# Mutations in a minibinder against a bacterial NIPSNAP domain-containing protein

Target, a bacterial NIPSNAP domain-containing protein: MLVEQRTYDIDPGIPLPEFLDNYESLGLPAQKRILEGFLGYFTTEFGTQNQVRHFWAFRDLEDRRRRRAELAADPDWQACIKVVRPMIIRWDNTIMYPTGFSPIRELPVAPTEPLTAFSYGQTP

Starting minibinder: GSFQGRTLEELRADVESLQRVLQDFIAQNDPDDPRVIALKALFADLQAAYARYKDGDPETERELLRAYQAFTEPLVNVAYPF

Folding the sequences together gives this model.
Amino acid sequence: MLVEQRTYDIDPGIPLPEFLDNYESLGLPAQKRILEGFLGYFTTEFGTQNQVRHFWAFRDLEDRRRRRAELAADPDWQACIKVVRPMIIRWDNTIMYPTGFSPIRELPVAPTEPLTAFSYGQTP
Amino acid sequence: GSFQGRTLEELRADVESLQRVLQDFIAQNDPDDPRVIALKALFADLQAAYARYKDGDPETERELLRAYQAFTEPLVNVAYPF
């Protein structure tokens, strides 16, 4: 299992809600359908402002390649990118592996244990 | 006994997948694009370091890690940027 972090810095002249509303309405349905492994989509409270970070799980590098190629060719995704790409001033993408102590470390994407069952300071 | 906790088979599969990602990028860009030229050279360096890699040899391990990072870092930001 892989996790990809995608980081977009949004033009300071663009209200962040405008970027998010366009992304959610135009592109996210296609993205969720094609990538399937949606982990979360975040904005910063402290740190770099006008930034989003979103996280996707894949089985392996080949699964990522196939799904990313399919997404790039999807007409709904292309229409979304036409609107939101001018709002993005910088991007940085990173592919990561979960550690053995990550609650999300296997496909299908689910914690190995319920989060409410997490016991602070216990050894596995 | 493996490269960064990957078996030799897992490492081979990853390198093959990275080659396919590079081929996807090349197919969508001009062969004279400076990024295409640079990524081809970095992949050739990765293949050479992979061929020299010996399990348990720190020097060949460091060389492979360096070449792997040098190739994958620019690739992940150009092949599927959005």

All structures and binding changes described here were predicted by computation, and none was observed experimentally.

## Binder helix 1 opposite target Glu62 and Arg65

The first candidate changed binder arginine 20 to glutamate and aspartate 24 to proline, and was predicted to impair binding severely. In the starting design, Arg20 formed a salt bridge with target Glu62, and Asp24 another with target Arg65. The mutant could not be placed reliably on the target. Glutamate may have repelled Glu62 and proline may have distorted helix 1, but their effects were not separated.

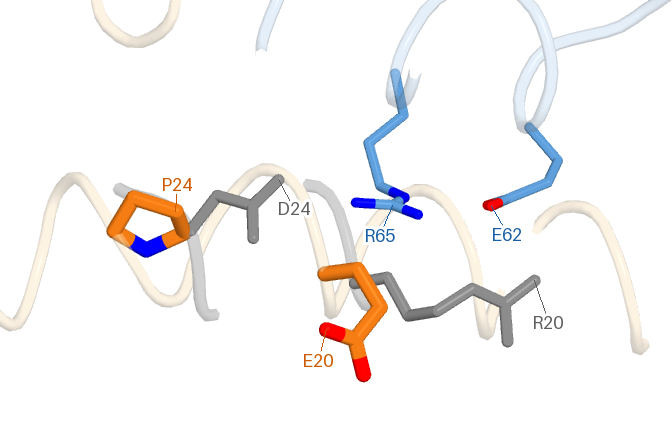
Binder arginine 20 to glutamate and aspartate 24 to proline, with old side chains gray, new ones orange, and target Glu62 and Arg65 blue. These views use one predicted model apiece and draw its polar contacts as dashes; only those that persist from model to model count as bonds in the text.

Mutating serine 17 to glutamate and aspartate 24 to glutamate lowered predicted affinity. Both glutamates paired with target Arg65, but the hydrogen bonds from Ser17 to the backbone of target Leu61 and Glu62, and to the Glu62 side chain, disappeared. Binder Arg20 also lost its salt bridge, and Asn77 its hydrogen bond to target Asp92. The extra charge pair apparently did not compensate.

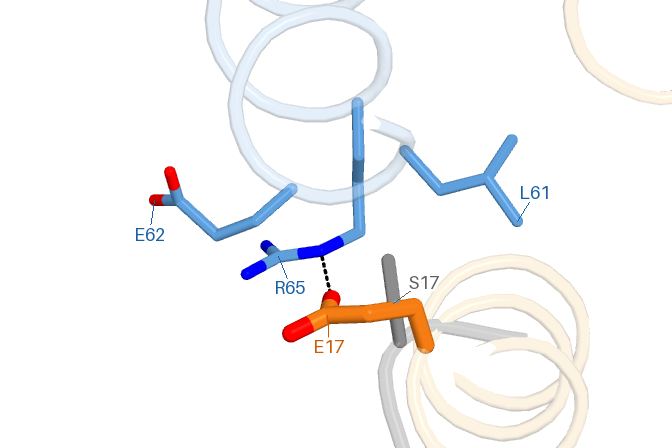
Binder serine 17 to glutamate, with target Leu61, Glu62 and Arg65.

## The C-terminal loop and its surroundings

With arginine 20 changed to lysine and tyrosine 80 to histidine, the modelled interaction got weaker. Lys20 remained near the like charge of target Arg65 without bridging to Glu62. Tyr80, in the binder's terminal loop, had rested against Arg65, Arg68 and Ala69 on a target helix, whereas the smaller histidine covered only Arg68. Either loss could have contributed.

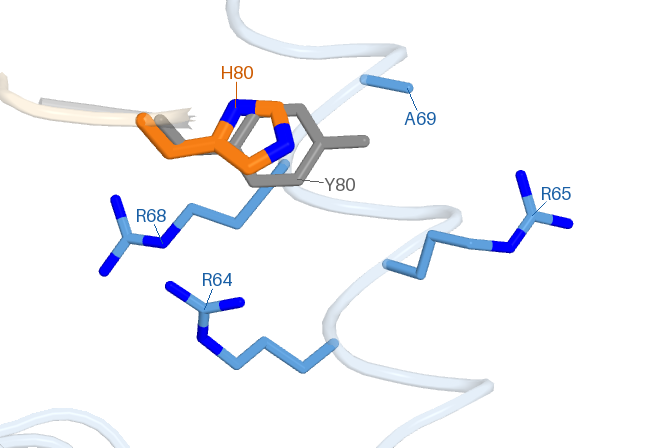
Binder tyrosine 80 to histidine, with target Arg64, Arg65, Arg68 and Ala69.

Tyrosine 80 to aspartate, made alone, was predicted to diminish binding. Asp80 kept the backbone hydrogen bond to target Arg6 and gained salt bridges with Arg64 and Arg68, but gave up contact with Arg65 and Ala69. This suggested that broad coverage by a ring mattered more than complementary charge, even among arginines.

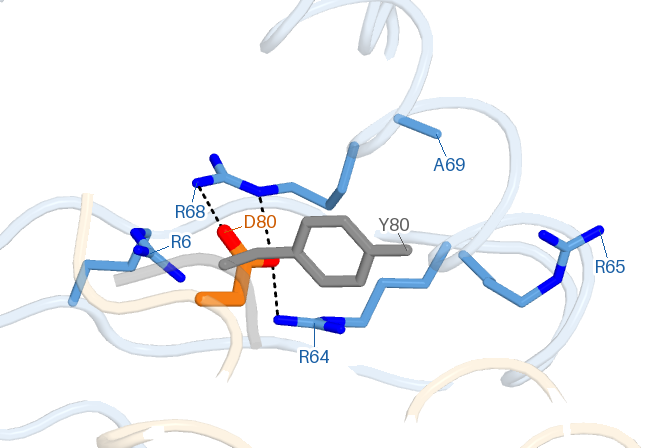
Binder tyrosine 80 to aspartate, with target Arg6, Arg64, Arg65, Arg68 and Ala69.

The next candidate combined aspartate 24 to serine with phenylalanine 82 to tyrosine, and the modelled interface deteriorated. Serine removed the salt bridge to target Arg65. Binder Phe82 had occupied a largely nonpolar site formed by target Ile81, Arg85, Ile88 and Trp91. Tyrosine added a hydrogen bond to Arg85 but no longer touched Ile88.

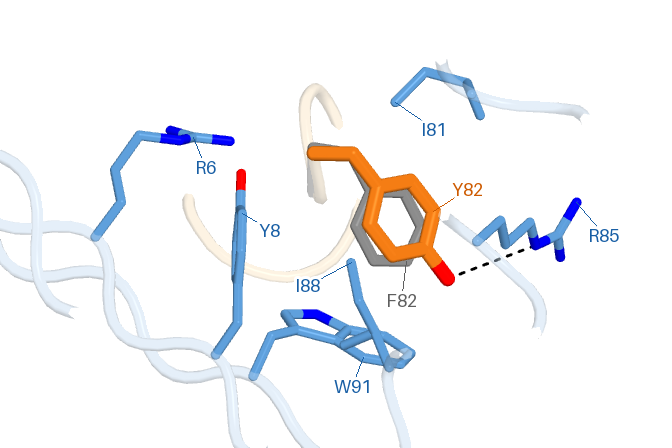
Binder phenylalanine 82 to tyrosine, with target Ile81, Arg85, Ile88 and Trp91.

Changing binder arginine 6 to glutamine and tyrosine 80 to phenylalanine gave lower predicted affinity. Position 6, in a loop, only grazed target Tyr97 with either side chain. Phe80 retained target Arg68 and Ala69 but lost Arg65, suggesting that the tyrosine hydroxyl extended the ring's reach. Hydrogen bonds from binder Asp14 to target Tyr97 and from binder Asn77 to target Asp92 also vanished.

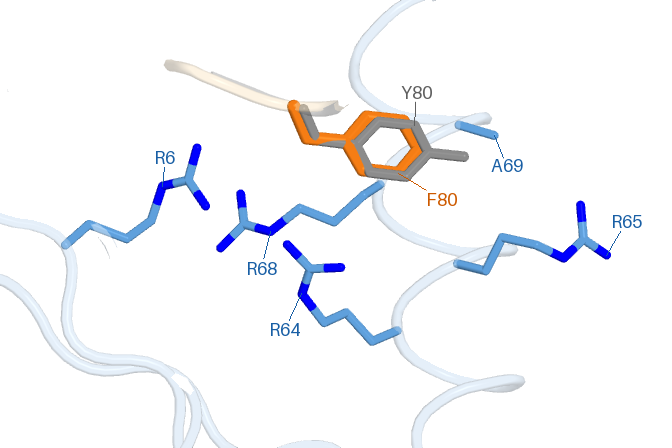
Binder tyrosine 80 to phenylalanine, with target Arg6, Arg65, Arg68 and Ala69.

When tyrosine 80 to phenylalanine was paired with proline 81 to valine, the modelled interaction became far weaker, and no dependable bound structure emerged. Binder Pro81 had lain against target Trp91 while its backbone hydrogen-bonded to target Arg6 and Asn93. Its rigid ring may have held the loop in shape, although the valine was never tested alone.

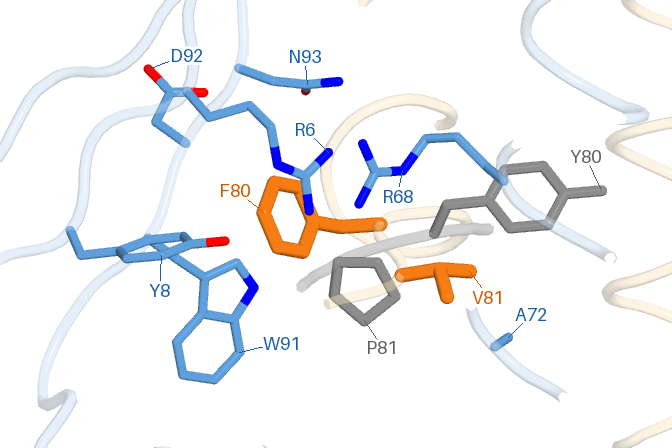
Binder tyrosine 80 to phenylalanine and proline 81 to valine, with target Arg6, Arg68, Trp91 and Asn93.

## Binder helices 1 and 3

Valine 21 to aspartate together with asparagine 77 to phenylalanine was predicted to diminish binding sharply. Val21 had leaned on target Arg65, while Asn77 in helix 3 had hydrogen-bonded to a target strand at Trp91, Asp92 and Asn93. The mutant's position on the target was too uncertain for its contacts to be read. A phenylalanine side chain cannot supply such bonds, and a partly buried aspartate may have added a penalty.

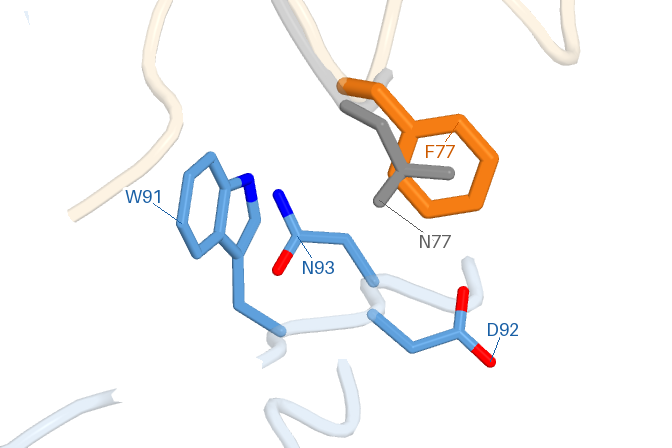
Binder asparagine 77 to phenylalanine, with target Trp91, Asp92 and Asn93.

Serine 17 to threonine together with asparagine 77 to glutamine was predicted to boost binding. Thr17 kept a hydrogen bond to target Glu62 and extended its packing to Arg65, though it lost serine's bonds to the target backbone. Gln77 preserved the hydrogen bonds to the strand and also lay against target Asp92 and Asn93.

Each mutation added a carbon while keeping the polar group, and the extra packing plausibly outweighed contacts lost at binder Asp14, Leu18 and Arg20. Neither could be credited separately, and both were carried forward in the best design so far.

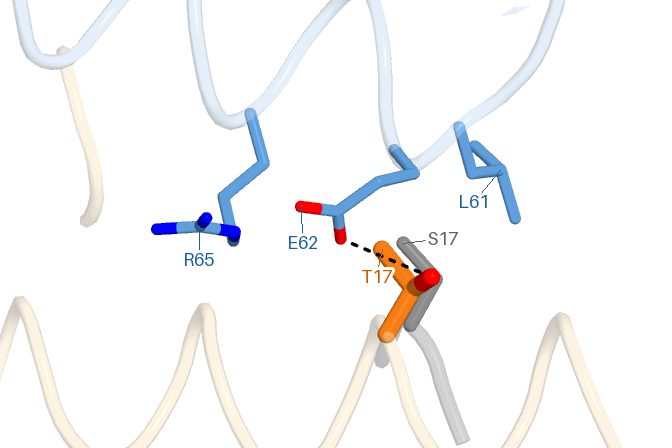
Binder serine 17 to threonine, with target Leu61, Glu62 and Arg65.

On this background, tyrosine 68 to phenylalanine in helix 3 lowered predicted affinity. Binder Tyr68 had only brushed target Leu61, and phenylalanine made no lasting contact. Binder Thr17 also lost its packing on target Arg65, but these small changes did not clearly explain the result.

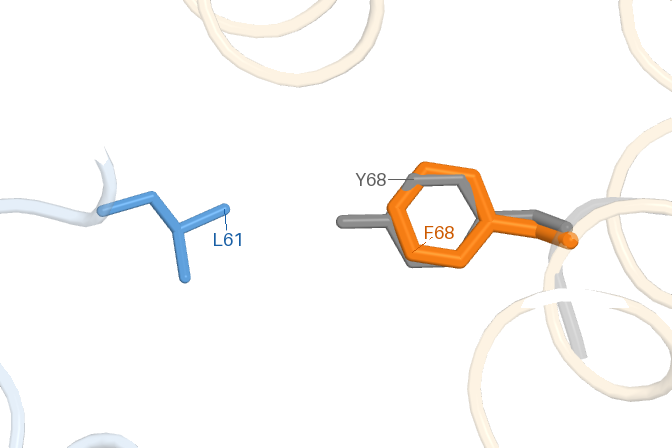
Binder tyrosine 68 to phenylalanine, with target Leu61.

## The site around binder residue 82 and the adjoining strand

Phenylalanine 82 to tyrosine, now alone, was predicted to impair binding relative to the best design so far. Tyrosine again exchanged contact with target Ile88 for a hydrogen bond to Arg85. It also bonded to target Tyr8 through its backbone instead of packing there, and binder Tyr80 slipped off target Arg65. The hydroxyl seemed poorly suited to this mostly nonpolar site.

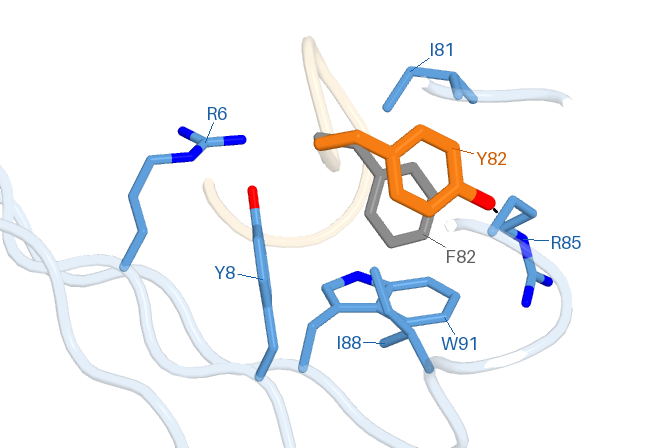
Binder phenylalanine 82 to tyrosine, with target Tyr8, Ile81, Arg85, Ile88 and Trp91.

Phenylalanine 82 to isoleucine left predicted affinity about the same. Isoleucine touched the same target residues, including Ile88, and gained a backbone hydrogen bond to target Arg6, while binder Tyr80 lost contact with target Arg65. Nonpolar bulk apparently sufficed without an aromatic ring. Phe82 was retained.

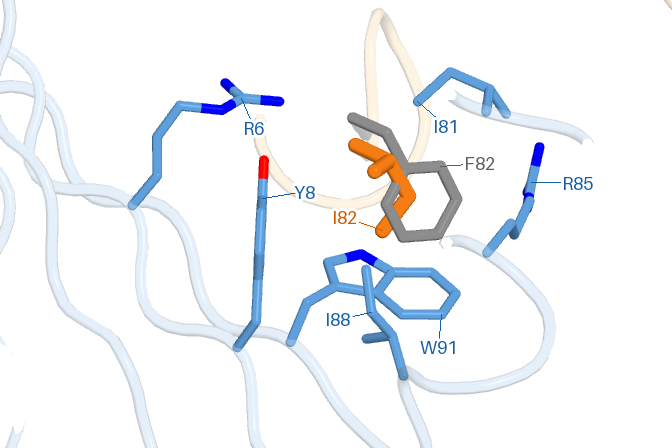
Binder phenylalanine 82 to isoleucine, with target Arg6, Tyr8, Ile81, Arg85, Ile88 and Trp91.

Combining valine 76 to isoleucine with phenylalanine 82 to isoleucine made little difference to the modelled interaction. Val76 in helix 3 had contacted target Asn93 and Ile95, and isoleucine added Thr94. Ile82 packed as before, with backbone bonds to target Arg6 and Tyr8, while binder Tyr80 again lost target Arg65. The added contacts brought no evident net gain, and neither mutation was kept.

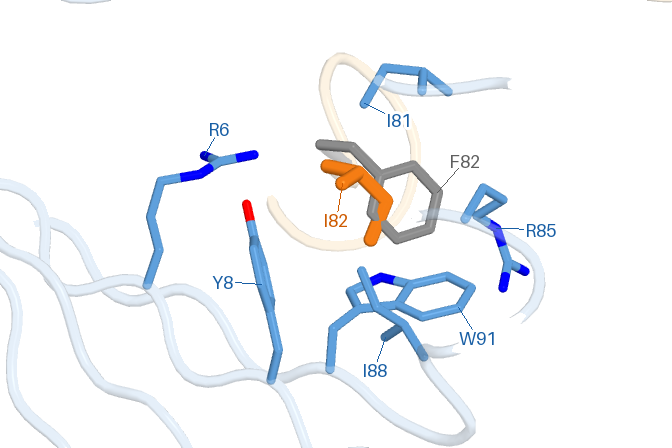
Binder phenylalanine 82 to isoleucine in the double mutant, with target Arg6, Tyr8, Ile88 and Trp91.

With valine 76 mutated to proline, the modelled interaction got stronger. Pro76 gave up target Ile95 but stayed against Asn93 and gained a backbone hydrogen bond to it. Proline has no amide hydrogen to donate, so its constrained ring may have oriented its carbonyl toward the target. This candidate became the best design so far.

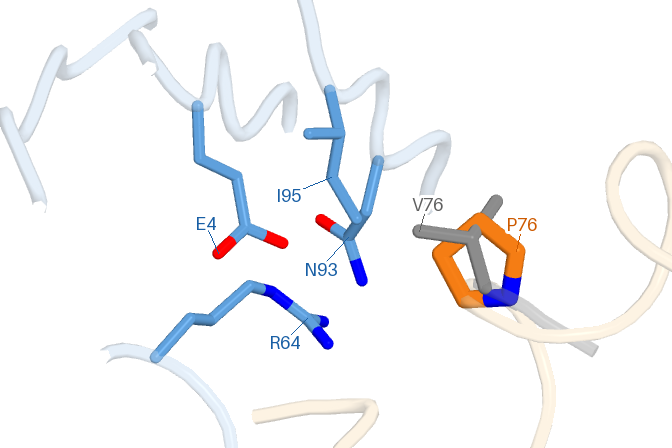
Binder valine 76 to proline, with target Glu4, Arg64, Asn93 and Ile95.

## Along the target helix from Leu61 to Ala69

Tyrosine 80 to phenylalanine, introduced alone into the Pro76 design, gave far lower predicted affinity. Tyr80 had spanned target Arg65, Arg68 and Ala69, and without its hydroxyl no trustworthy complex was obtained. The hydroxyl therefore appeared important, although it had no identified hydrogen bond and the contacts did not explain so large an effect.

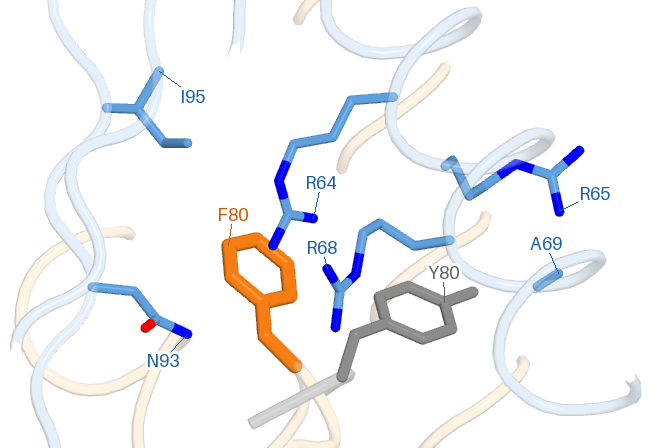
Binder tyrosine 80 to phenylalanine, with target Arg64, Arg65, Arg68 and Ala69.

After mutation of threonine 17 to valine and arginine 20 to asparagine, the modelled interface deteriorated. Valine resembles threonine in shape but lacks its hydroxyl, and it lost both the hydrogen bond to target Glu62 and the contact with Arg65. Asn20 removed the like charge beside Arg65, but also the salt bridge to Glu62. Leaving that glutamate without these partners probably cost more than was gained by binder Tyr80 newly reaching target Ala72.

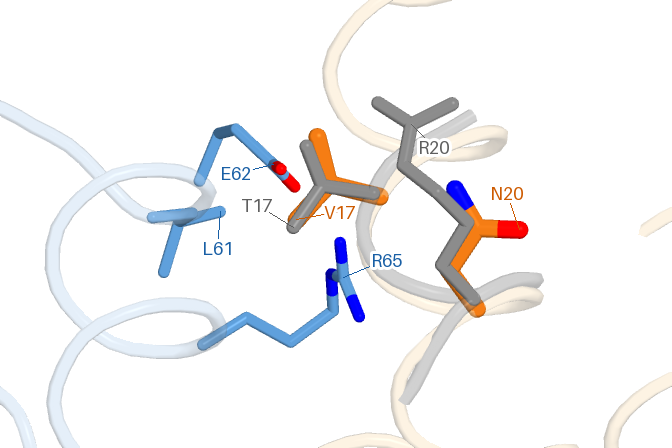
Binder threonine 17 to valine and arginine 20 to asparagine, with target Leu61, Glu62 and Arg65.

## The whole interface

The best design overall carried serine 17 to threonine, valine 76 to proline and asparagine 77 to glutamine. Its predicted affinity was far higher than that of the starting design, and its interface was modelled with confidence.

Final sequence: GSFQGRTLEELRADVETLQRVLQDFIAQNDPDDPRVIALKALFADLQAAYARYKDGDPETERELLRAYQAFTEPLPQVAYPF

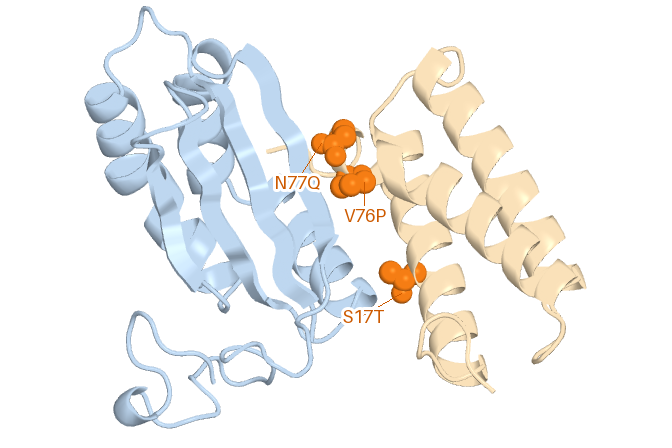
The final complex, with the target pale blue, the binder pale orange and the side chains that differ from the start as orange spheres.

The predictions favored a binder that engaged target Glu62 and Arg65 from helix 1, using a small hydroxyl-bearing residue at 17, arginine at 20, valine at 21 and an acid at 24, although these positions were only varied in double mutants. Against the target strand from Trp91 to Asn93, they favored proline at 76 and a hydrogen-bonding amide at 77, with glutamine preferred when paired with Thr17. The terminal loop fared best with tyrosine at 80, proline at 81 and a nonpolar phenylalanine or isoleucine at 82.

The predictions argued against replacing binder Tyr80 or Tyr68 even with phenylalanine, adding a hydroxyl at 82, or removing the polar partners of target Glu62. Proline at 24, aspartate at 21, phenylalanine at 77 and valine at 81 also appeared risky, on the evidence of double mutants. New salt bridges or side-chain hydrogen bonds did not raise predicted affinity where they displaced existing contacts.